The small GTPase ADP-ribosylation factor presents a mixed chemical problem. At this site, aliphatic and aromatic side chains from its loops, strands and a helix lie among charged residues and exposed backbone, so a binder must cover greasy surface while satisfying the polar groups around it. All structures and binding effects described here are computed, and none has been measured.

Target sequence: MGLTISKLLSGLFGKREMRILMVGLDAAGKTTILYKLKLGEIVTTIPTIGFNVETVEYKNINFTVWDVGGQDTIRPLWRHYYQNTQGIIFVIDSNDRDRINEARDELQHMLNEDELRDALLLIFANKQDLPNAMTAAEITDKLGLHSIRQRQWYIQATCATSGDGLYEGLEWLANSIKRNA

The first working design, a 64-residue minibinder with two helices: QKITRKEFIEEFQRLLQRLYEVTKQSERAAADGDEELRERKEREARYLVDAMYRATKRLKRSLQ

This is the structural model for those sequences.
């Protein structure tokens, strides 16, 4: 058995609190990824304002998860979560060519926020098991990732249902957080 | 201090509802040119997010 996600994250344990946001369009596979990480009990809230949030706390690390896109009335809330965020995991449905430009627009809007300028960016190109899925290279191009300046980023092909790629993506994120510490 | 799952969900939803209200107040203050009120509401919003984070940690401790 190889390394586990929990063992990988052990290099980040300490007294410093870590906040990681995992976001993306609805149906990109964020909840499946969160369950597959096996880091603890996931708590889902269903507030009346339509901002559904899932959270899991693992030692000093918090993962907070929500859908981007959708209703404009809740978007102003998002910026308050950006404070003190060390990393963004942006999840892409690699098989959804119809919405890739919408995902790009949401990502670009988020990356323009001053509060996130120091956050690392991990892209999960999810659903790579599907035969017509966009490759990571295609997604890199369509999201304009090569245009990103002054930010470390990484893209990782994943299949959340099998768990493929999750370790490798989180390995990059954990190592990059450690180097910047 | 221990917290049940039900208590956590109720507290988290209360905090999130307040965050929504405070965010609208901040936007209204900005539109009115009242920078002092806008800044005060932004500080309250940051406090509310930190409170949600603390509640999540309390729940985790209670589930162990």
């Amino acid at each position: 058995m190889g390394l586990t996600i929990s063992k990988l994250l052990s290099g980040l344990f300490g007294k410093r609190e870590m906040r990681i946001l995992m976001v993306g369009l609805d149906a990109a596979g964020k909840t499946t990824i969160l369950y597959k990480l096996k880091l603890g009990e996931i708590v889902t809230t269903i507030p009346t304002i339509g901002f559904n949030v899932e959270t899991v706390e693992y030692k000093n690390i918090n993962f907070t998860v929500w859908d981007v896109g959708g209703q404009d009335t809740i978007r102003p809330l998002w910026r308050h979560y950006y404070q003190n965020t060390q990393g963004i995991i942006f999840v892409i449905d690699s098989n959804d060519r119809d919405r890739i430009n919408e995902a790009r627009d949401e990502l670009q809007h988020m990356l323009n926020e001053d509060e996130l300028r120091d956050a690392l960016l991990l892209i999960f190109a999810n659903k790579q098991d599907l035969p017509n899925a966009m490759t990571a290279a295609e997604i890199t191009d369509k999201l304009g990732l090569h245009s990103i300046r002054q930010r470390q980023w990484y893209i990782q092909a994943t299949c959340a249902t099998s768990g493929d790629g999750l370790y490798e993506g989180l390995e990059w994120l954990a190592n990059s957080i450690k180097r910047n510490a | 201090q221990k917290i049940t799952r039900k208590e956590f969900i109720e507290e988290f939803q209360r905090l999130l509802q307040r965050l929504y209200e405070v965010t609208k107040q901040s936007e209204r203050a900005a539109a009115d040119g009242d920078e002092e009120l806008r800044e005060r509401k932004e500080r309250e919003a940051r406090y509310l997010v930190d409170a949600m984070y603390r509640a999540t940690k309390r729940l985790k401790r209670s589930l162990q």

## Round 1: Gln13Lys and Ser26Ile

Gln13Lys with Ser26Ile is predicted to be highly unfavorable for binding. On the binder's first helix, Gln13 hydrogen-bonds to the backbone of target Ile46 and rests against Pro47, while Ser26 only grazes target Arg79. The variant cannot be placed reliably, and neither replacement can be blamed alone. Both are dropped.

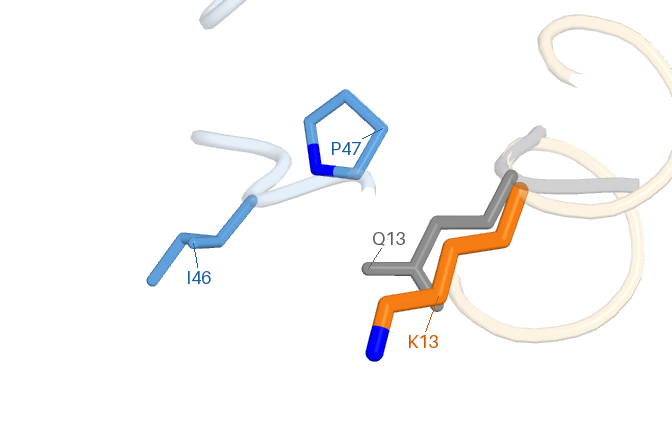
Gln13Lys overlaid on the earlier pose, with the old side chain gray, the new one orange, and target Ile46 and Pro47 blue. Each close-up shows one of several predicted models, with close polar atoms joined by dashes; the description keeps to bonds found in a majority of the models.

## Round 2: Ala45Asn

With Ala45Asn in place, the binder is expected to bind far more loosely. Ala45, on the second helix, sits against target His80. No dependable pose emerges, but a larger, polar side chain plausibly crowds that ring. Alanine stays.

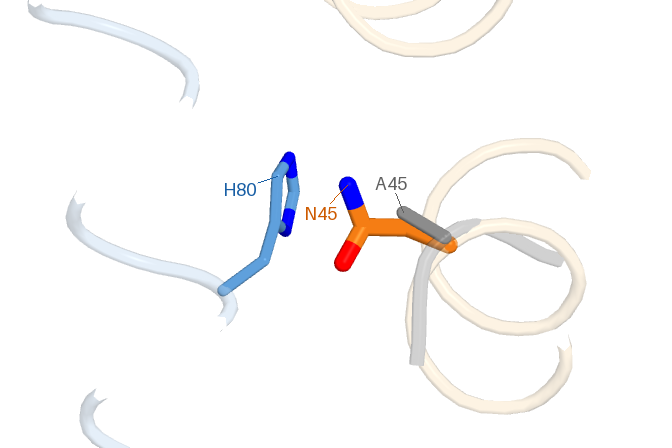
Ala45Asn overlaid on the earlier pose beside target His80.

## Round 3: Arg5Glu and Leu16Phe

Arg5Glu and Leu16Phe likely make a poorer binder than the working design, by prediction. Binder Arg5 forms a salt bridge with target Glu41, and Leu16 nestles among target Pro47, Ile49 and Phe51. Charge reversal is a reasonable suspect, although the new contacts are uncertain. Neither replacement is kept.

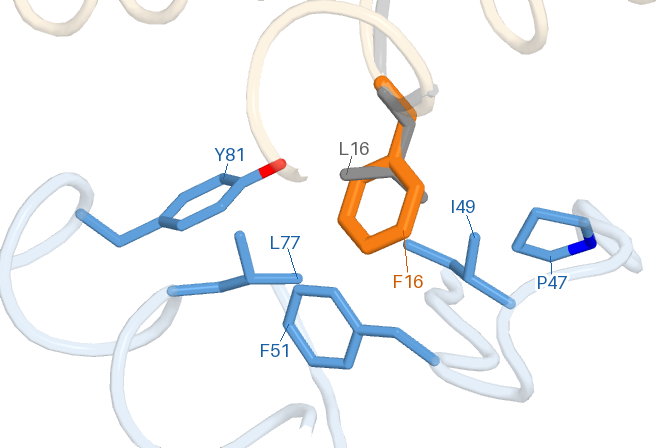
Leu16Phe overlaid on the earlier pose near target Pro47, Ile49 and Phe51.

## Round 4: Arg5Tyr

Taken alone, Arg5Tyr may well bind much less tightly than the working design, as modelled. Tyrosine lacks the positive charge that pairs with target Glu41, which could explain the loss, though the variant's pose is unresolved. Arginine remains.

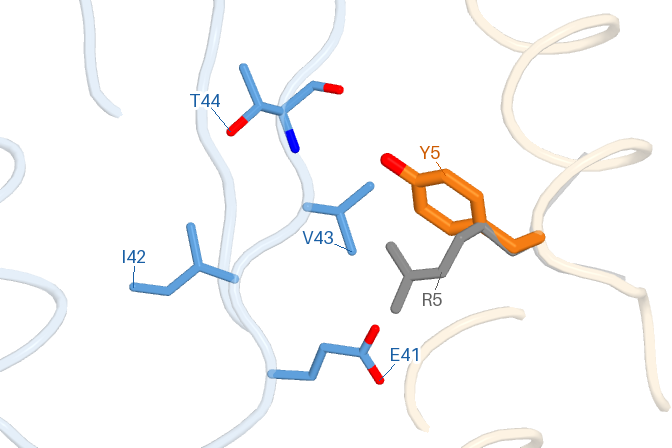
Arg5Tyr overlaid on the earlier pose near target Glu41 and Val43.

## Round 5: Leu19Phe and Lys60Tyr

Once Leu19Phe and Lys60Tyr are made, the predicted interaction is severely undermined. Binder Leu19 lies against target Leu77 and His80, and Lys60 against target Glu57. Either aromatic ring might be too bulky, but no trustworthy pose settles the matter. Both are discarded.

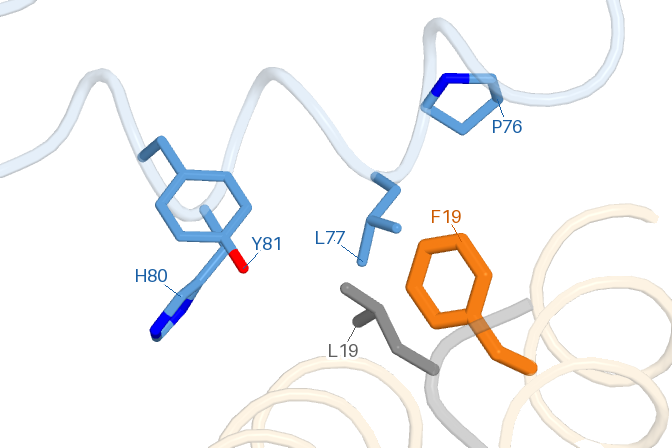
Leu19Phe with target Pro76, Leu77, His80 and Tyr81.

## Round 6: Phe12Leu and Leu63Glu

For Phe12Leu with Leu63Glu, the computed affinity holds roughly steady. Binder Phe12 touches target Thr45 and Val53, whereas leucine reaches only Thr45. At binder position 63, packing against target Glu41 gives way to a close approach of like charges. These apparent drawbacks leave the even result unexplained, and the working design is unchanged.

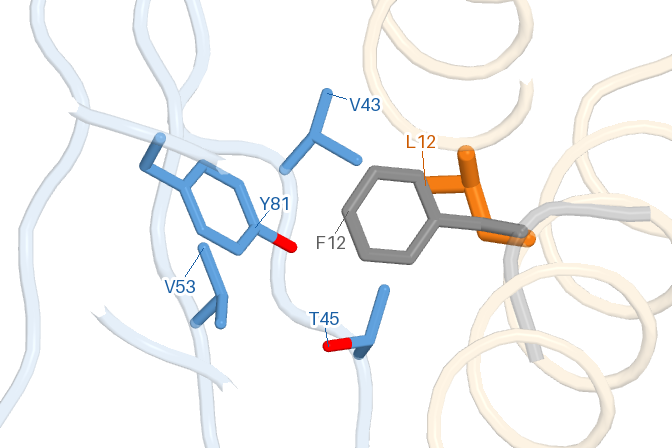
Phe12Leu with target Val43, Thr45 and Val53.

## Round 7: Leu16Asp

Leu16Asp is predicted to be strongly unfavorable for binding. The leucine's target neighbors, Pro47, Ile49 and Phe51, are all nonpolar. Aspartate's position is uncertain, but burying its charge there would probably strip away water without compensation. Leucine is retained.

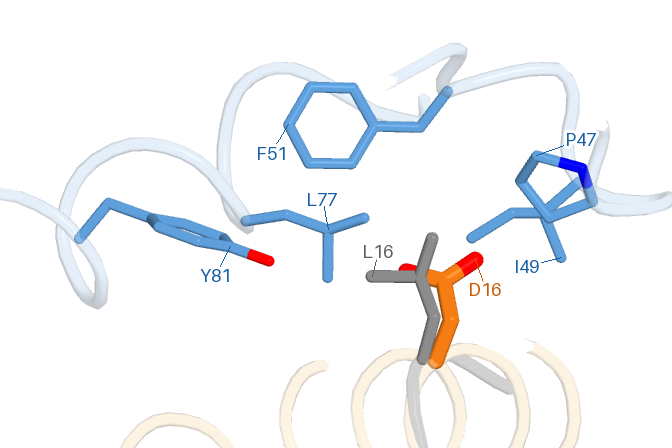
Leu16Asp overlaid on the earlier pose near target Pro47, Ile49 and Phe51.

## Round 8: Gln13Leu and Glu42Val

With Gln13Leu and Glu42Val, the binder is expected to hold the target much more loosely. These nonpolar side chains can reproduce neither Gln13's hydrogen bond to target Ile46 nor Glu42's salt bridge with target Arg79. Either loss could matter, and no convincing pose results. The pair is set aside.

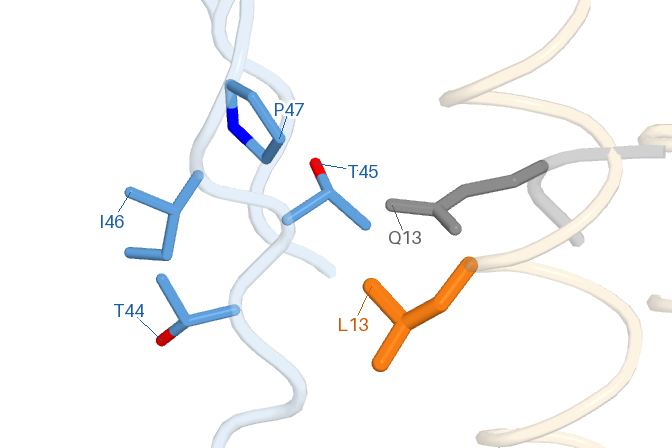
Gln13Leu with target Thr45, Ile46 and Pro47.

## Round 9: Arg5Glu

Arg5Glu likely gives a far poorer binder than the working design in the prediction. It substitutes a like charge for the partner of target Glu41, yields no reliable pose, and is rejected. Round 3 fares less badly with the same replacement, tentatively suggesting that Leu16Phe offsets some of the damage.

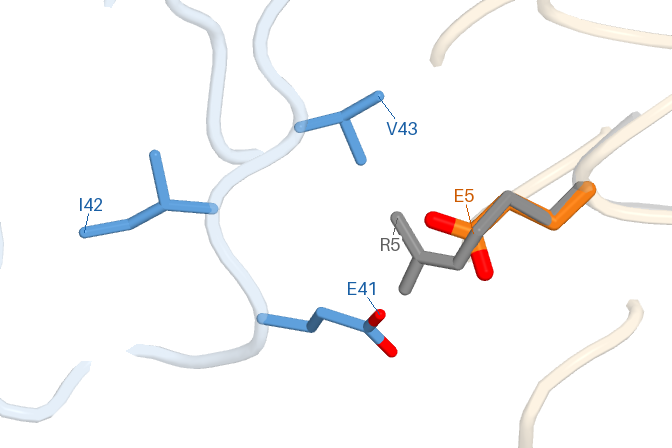
Arg5Glu overlaid on the earlier pose near target Glu41, Ile42 and Val43.

## Round 10: Arg46Gln

By itself, Arg46Gln may well bind far more tightly than the working design, as computed. Like arginine, this second-helix glutamine leans on target Gln83, but it also hydrogen-bonds to the backbone of His80. Binder Tyr53 gains a hydrogen bond to target Thr64 and contact with Tyr81, while binder Lys57 loses its salt bridge to target Glu17. The shorter, neutral amide seems better matched to the nearby backbone. Gln46 joins the working design.

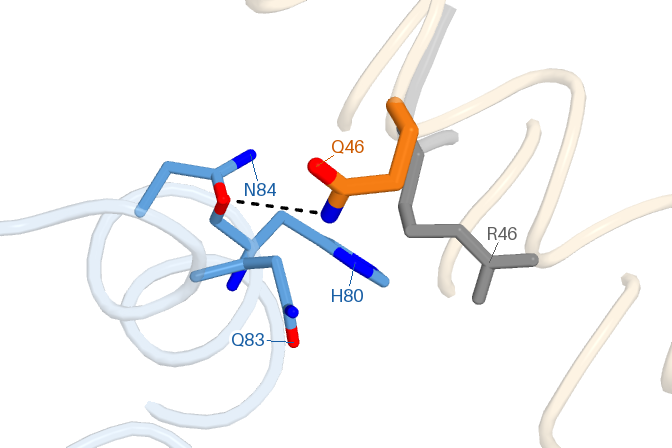
Arg46Gln with target His80, Gln83 and Asn84.

## Round 11: Leu19Phe and Thr23Leu

Once Leu19Phe and Thr23Leu are introduced, the modelled interaction is greatly weakened. Both positions face the target's helix, where binder Thr23 touches Pro76 and hydrogen-bonds to His80. Leucine lacks that hydroxyl, and both replacements add bulk. The pose is uncertain, and Leu19Phe, though shared with round 5, is again not isolated. Neither is carried forward.

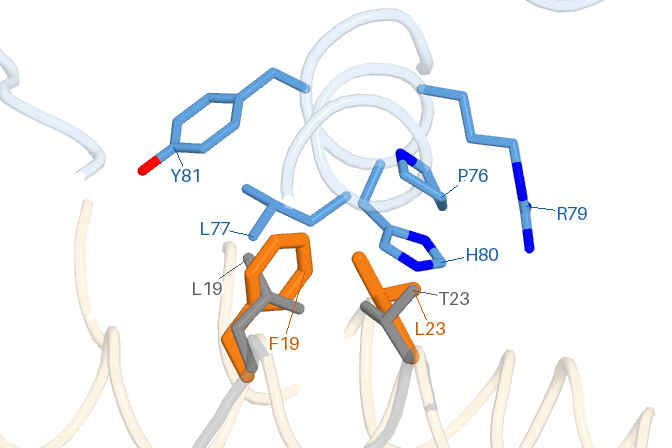
Leu19Phe and Thr23Leu overlaid on the earlier pose near target Pro76, Leu77 and His80.

## Round 12: Glu27Leu

For Glu27Leu, the predicted affinity declines. Either side chain at this first-helix position meets target Pro76. Farther away, binder Tyr53 loses its hydrogen bond to target Thr64, and binder Lys57 regains its bridge to target Glu17. The local contacts offer no clear explanation. Glutamate stays.

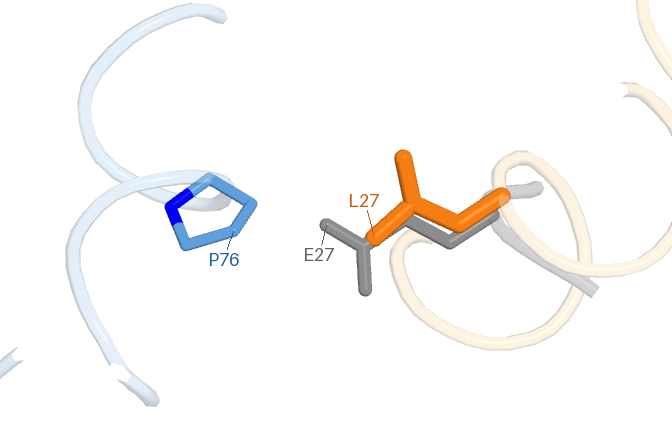
Glu27Leu beside target Pro76.

## Round 13: Lys60Ser

Lys60Ser is computed to be favorable for binding. Near the end of the second helix, serine keeps lysine's contact with target Glu57 and adds a hydrogen bond to that strand residue's backbone, which may account for the gain. Binder Lys57 trades packing against target Glu57 for the Glu17 salt bridge, and binder Tyr53 loses its bond to target Thr64. Ser60 is adopted.

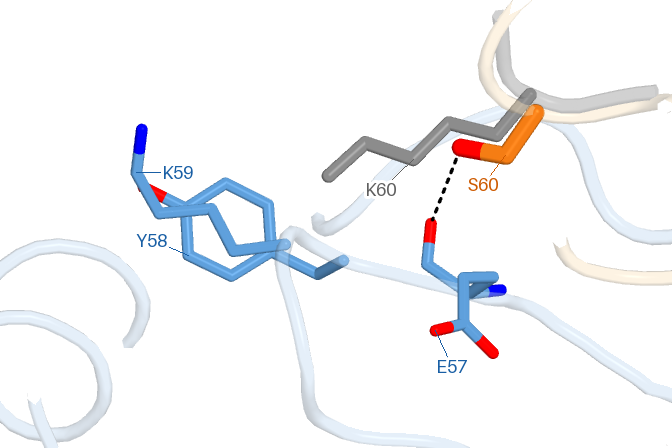
Lys60Ser with target Glu57, Tyr58 and Lys59.

## Round 14: Phe8Tyr and Met52Gln

With Phe8Tyr and Met52Gln, the binder is predicted to bind more tightly. Binder position 8 keeps contact with target Val43 but loses Thr55. Gln52 lies against target Tyr81, as methionine does, and adds a hydrogen bond to it. Nearby packing shifts, with binder Leu16 reaching target Val53 and binder Leu19 reaching Tyr81, and the bridge to target Glu17 disappears. The new bond may help, but credit belongs to the pair, and both are kept.

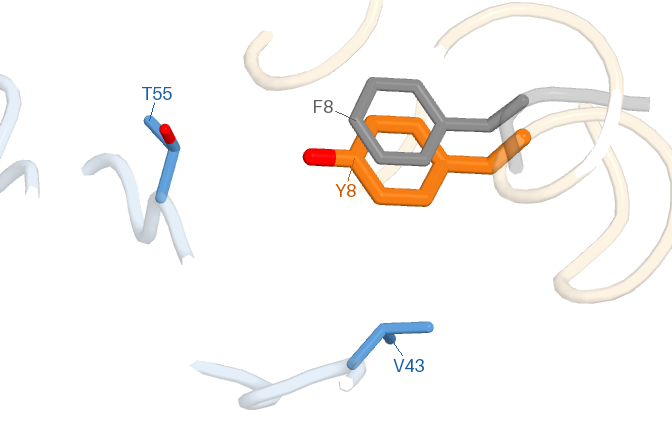
Phe8Tyr with target Val43 and Thr55.

## Round 15: Gln17Met and Leu59Tyr

Gln17Met and Leu59Tyr leave predicted binding about on par with the working design. Binder position 17 exchanges a hydrogen bond to target Thr48 for contact with Ile49. Tyr59 keeps leucine's contact with target Val43 and also touches and hydrogen-bonds to Glu41, while binder Leu16 loses target Ile49 and Val53. Gains and losses may cancel, and the pair is not retained.

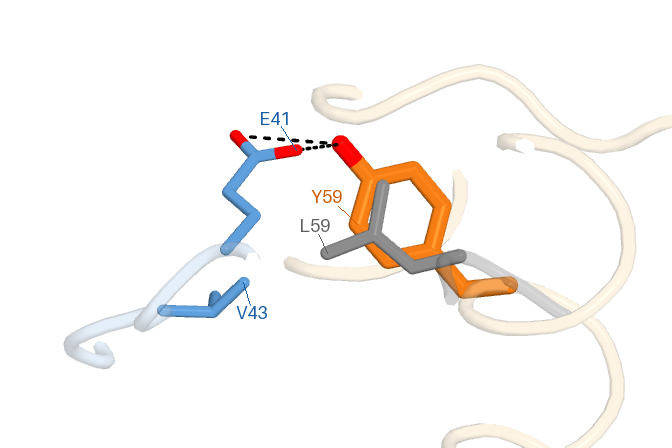
Leu59Tyr with target Glu41 and Val43.

## Round 16: Arg5Lys

On its own, Arg5Lys may well bind as tightly as the working design, according to the prediction. Lysine rests against target Glu41 and preserves the salt bridge. Set beside tyrosine and glutamate, this suggests that positive charge is what counts here. Arginine stays.

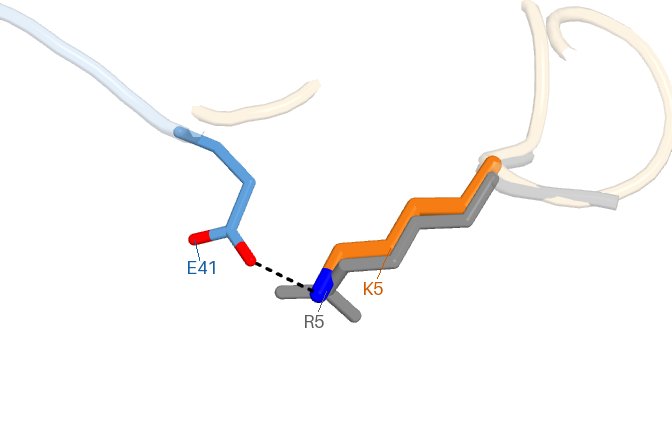
Arg5Lys beside target Glu41.

## What the predictions favor

The best design overall carries Phe8Tyr, Arg46Gln, Met52Gln and Lys60Ser, and is predicted to bind far better than the starting one.

Its sequence: QKITRKEYIEEFQRLLQRLYEVTKQSERAAADGDEELRERKEREAQYLVDAQYRATKRLSRSLQ

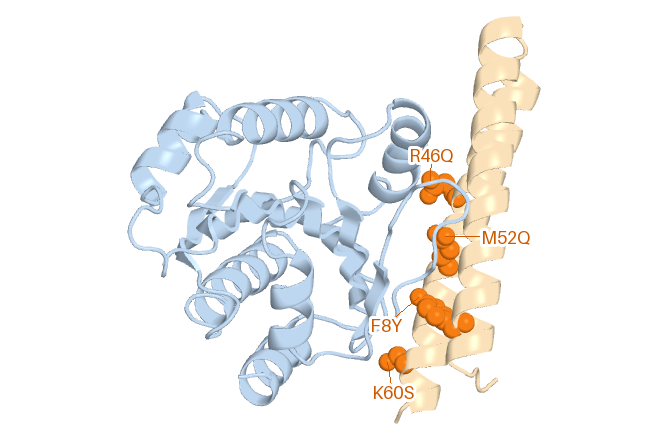
The final complex, with the target pale blue, the binder pale orange, and side chains that differ from the start as orange spheres.

The predictions favor a nonpolar center, with binder Leu16 against target Ile49, Phe51 and Val53, Leu19 and Val49 against target His80 and Tyr81, and a small Ala45 beside His80. At the edge, they favor arginine or lysine at binder position 5, opposite target Glu41.

They also favor neutral polar side chains that reach the target's backbone, most clearly Gln46 at His80, followed by Ser60 at Glu57. Binder Gln52, bonded to target Tyr81, is supported only together with Tyr8. Binder Gln13, Thr23 and Glu42 make polar contacts that appear worth preserving, although that evidence also comes from paired replacements.

Binder positions 12, 17, 59 and 63 tolerate the pairs tried. The predictions argue against losing the positive charge at 5, burying an acid at 16, putting leucine at 27 or asparagine at 45 and, less certainly, adding bulk at 19 and 23 against the target's helix.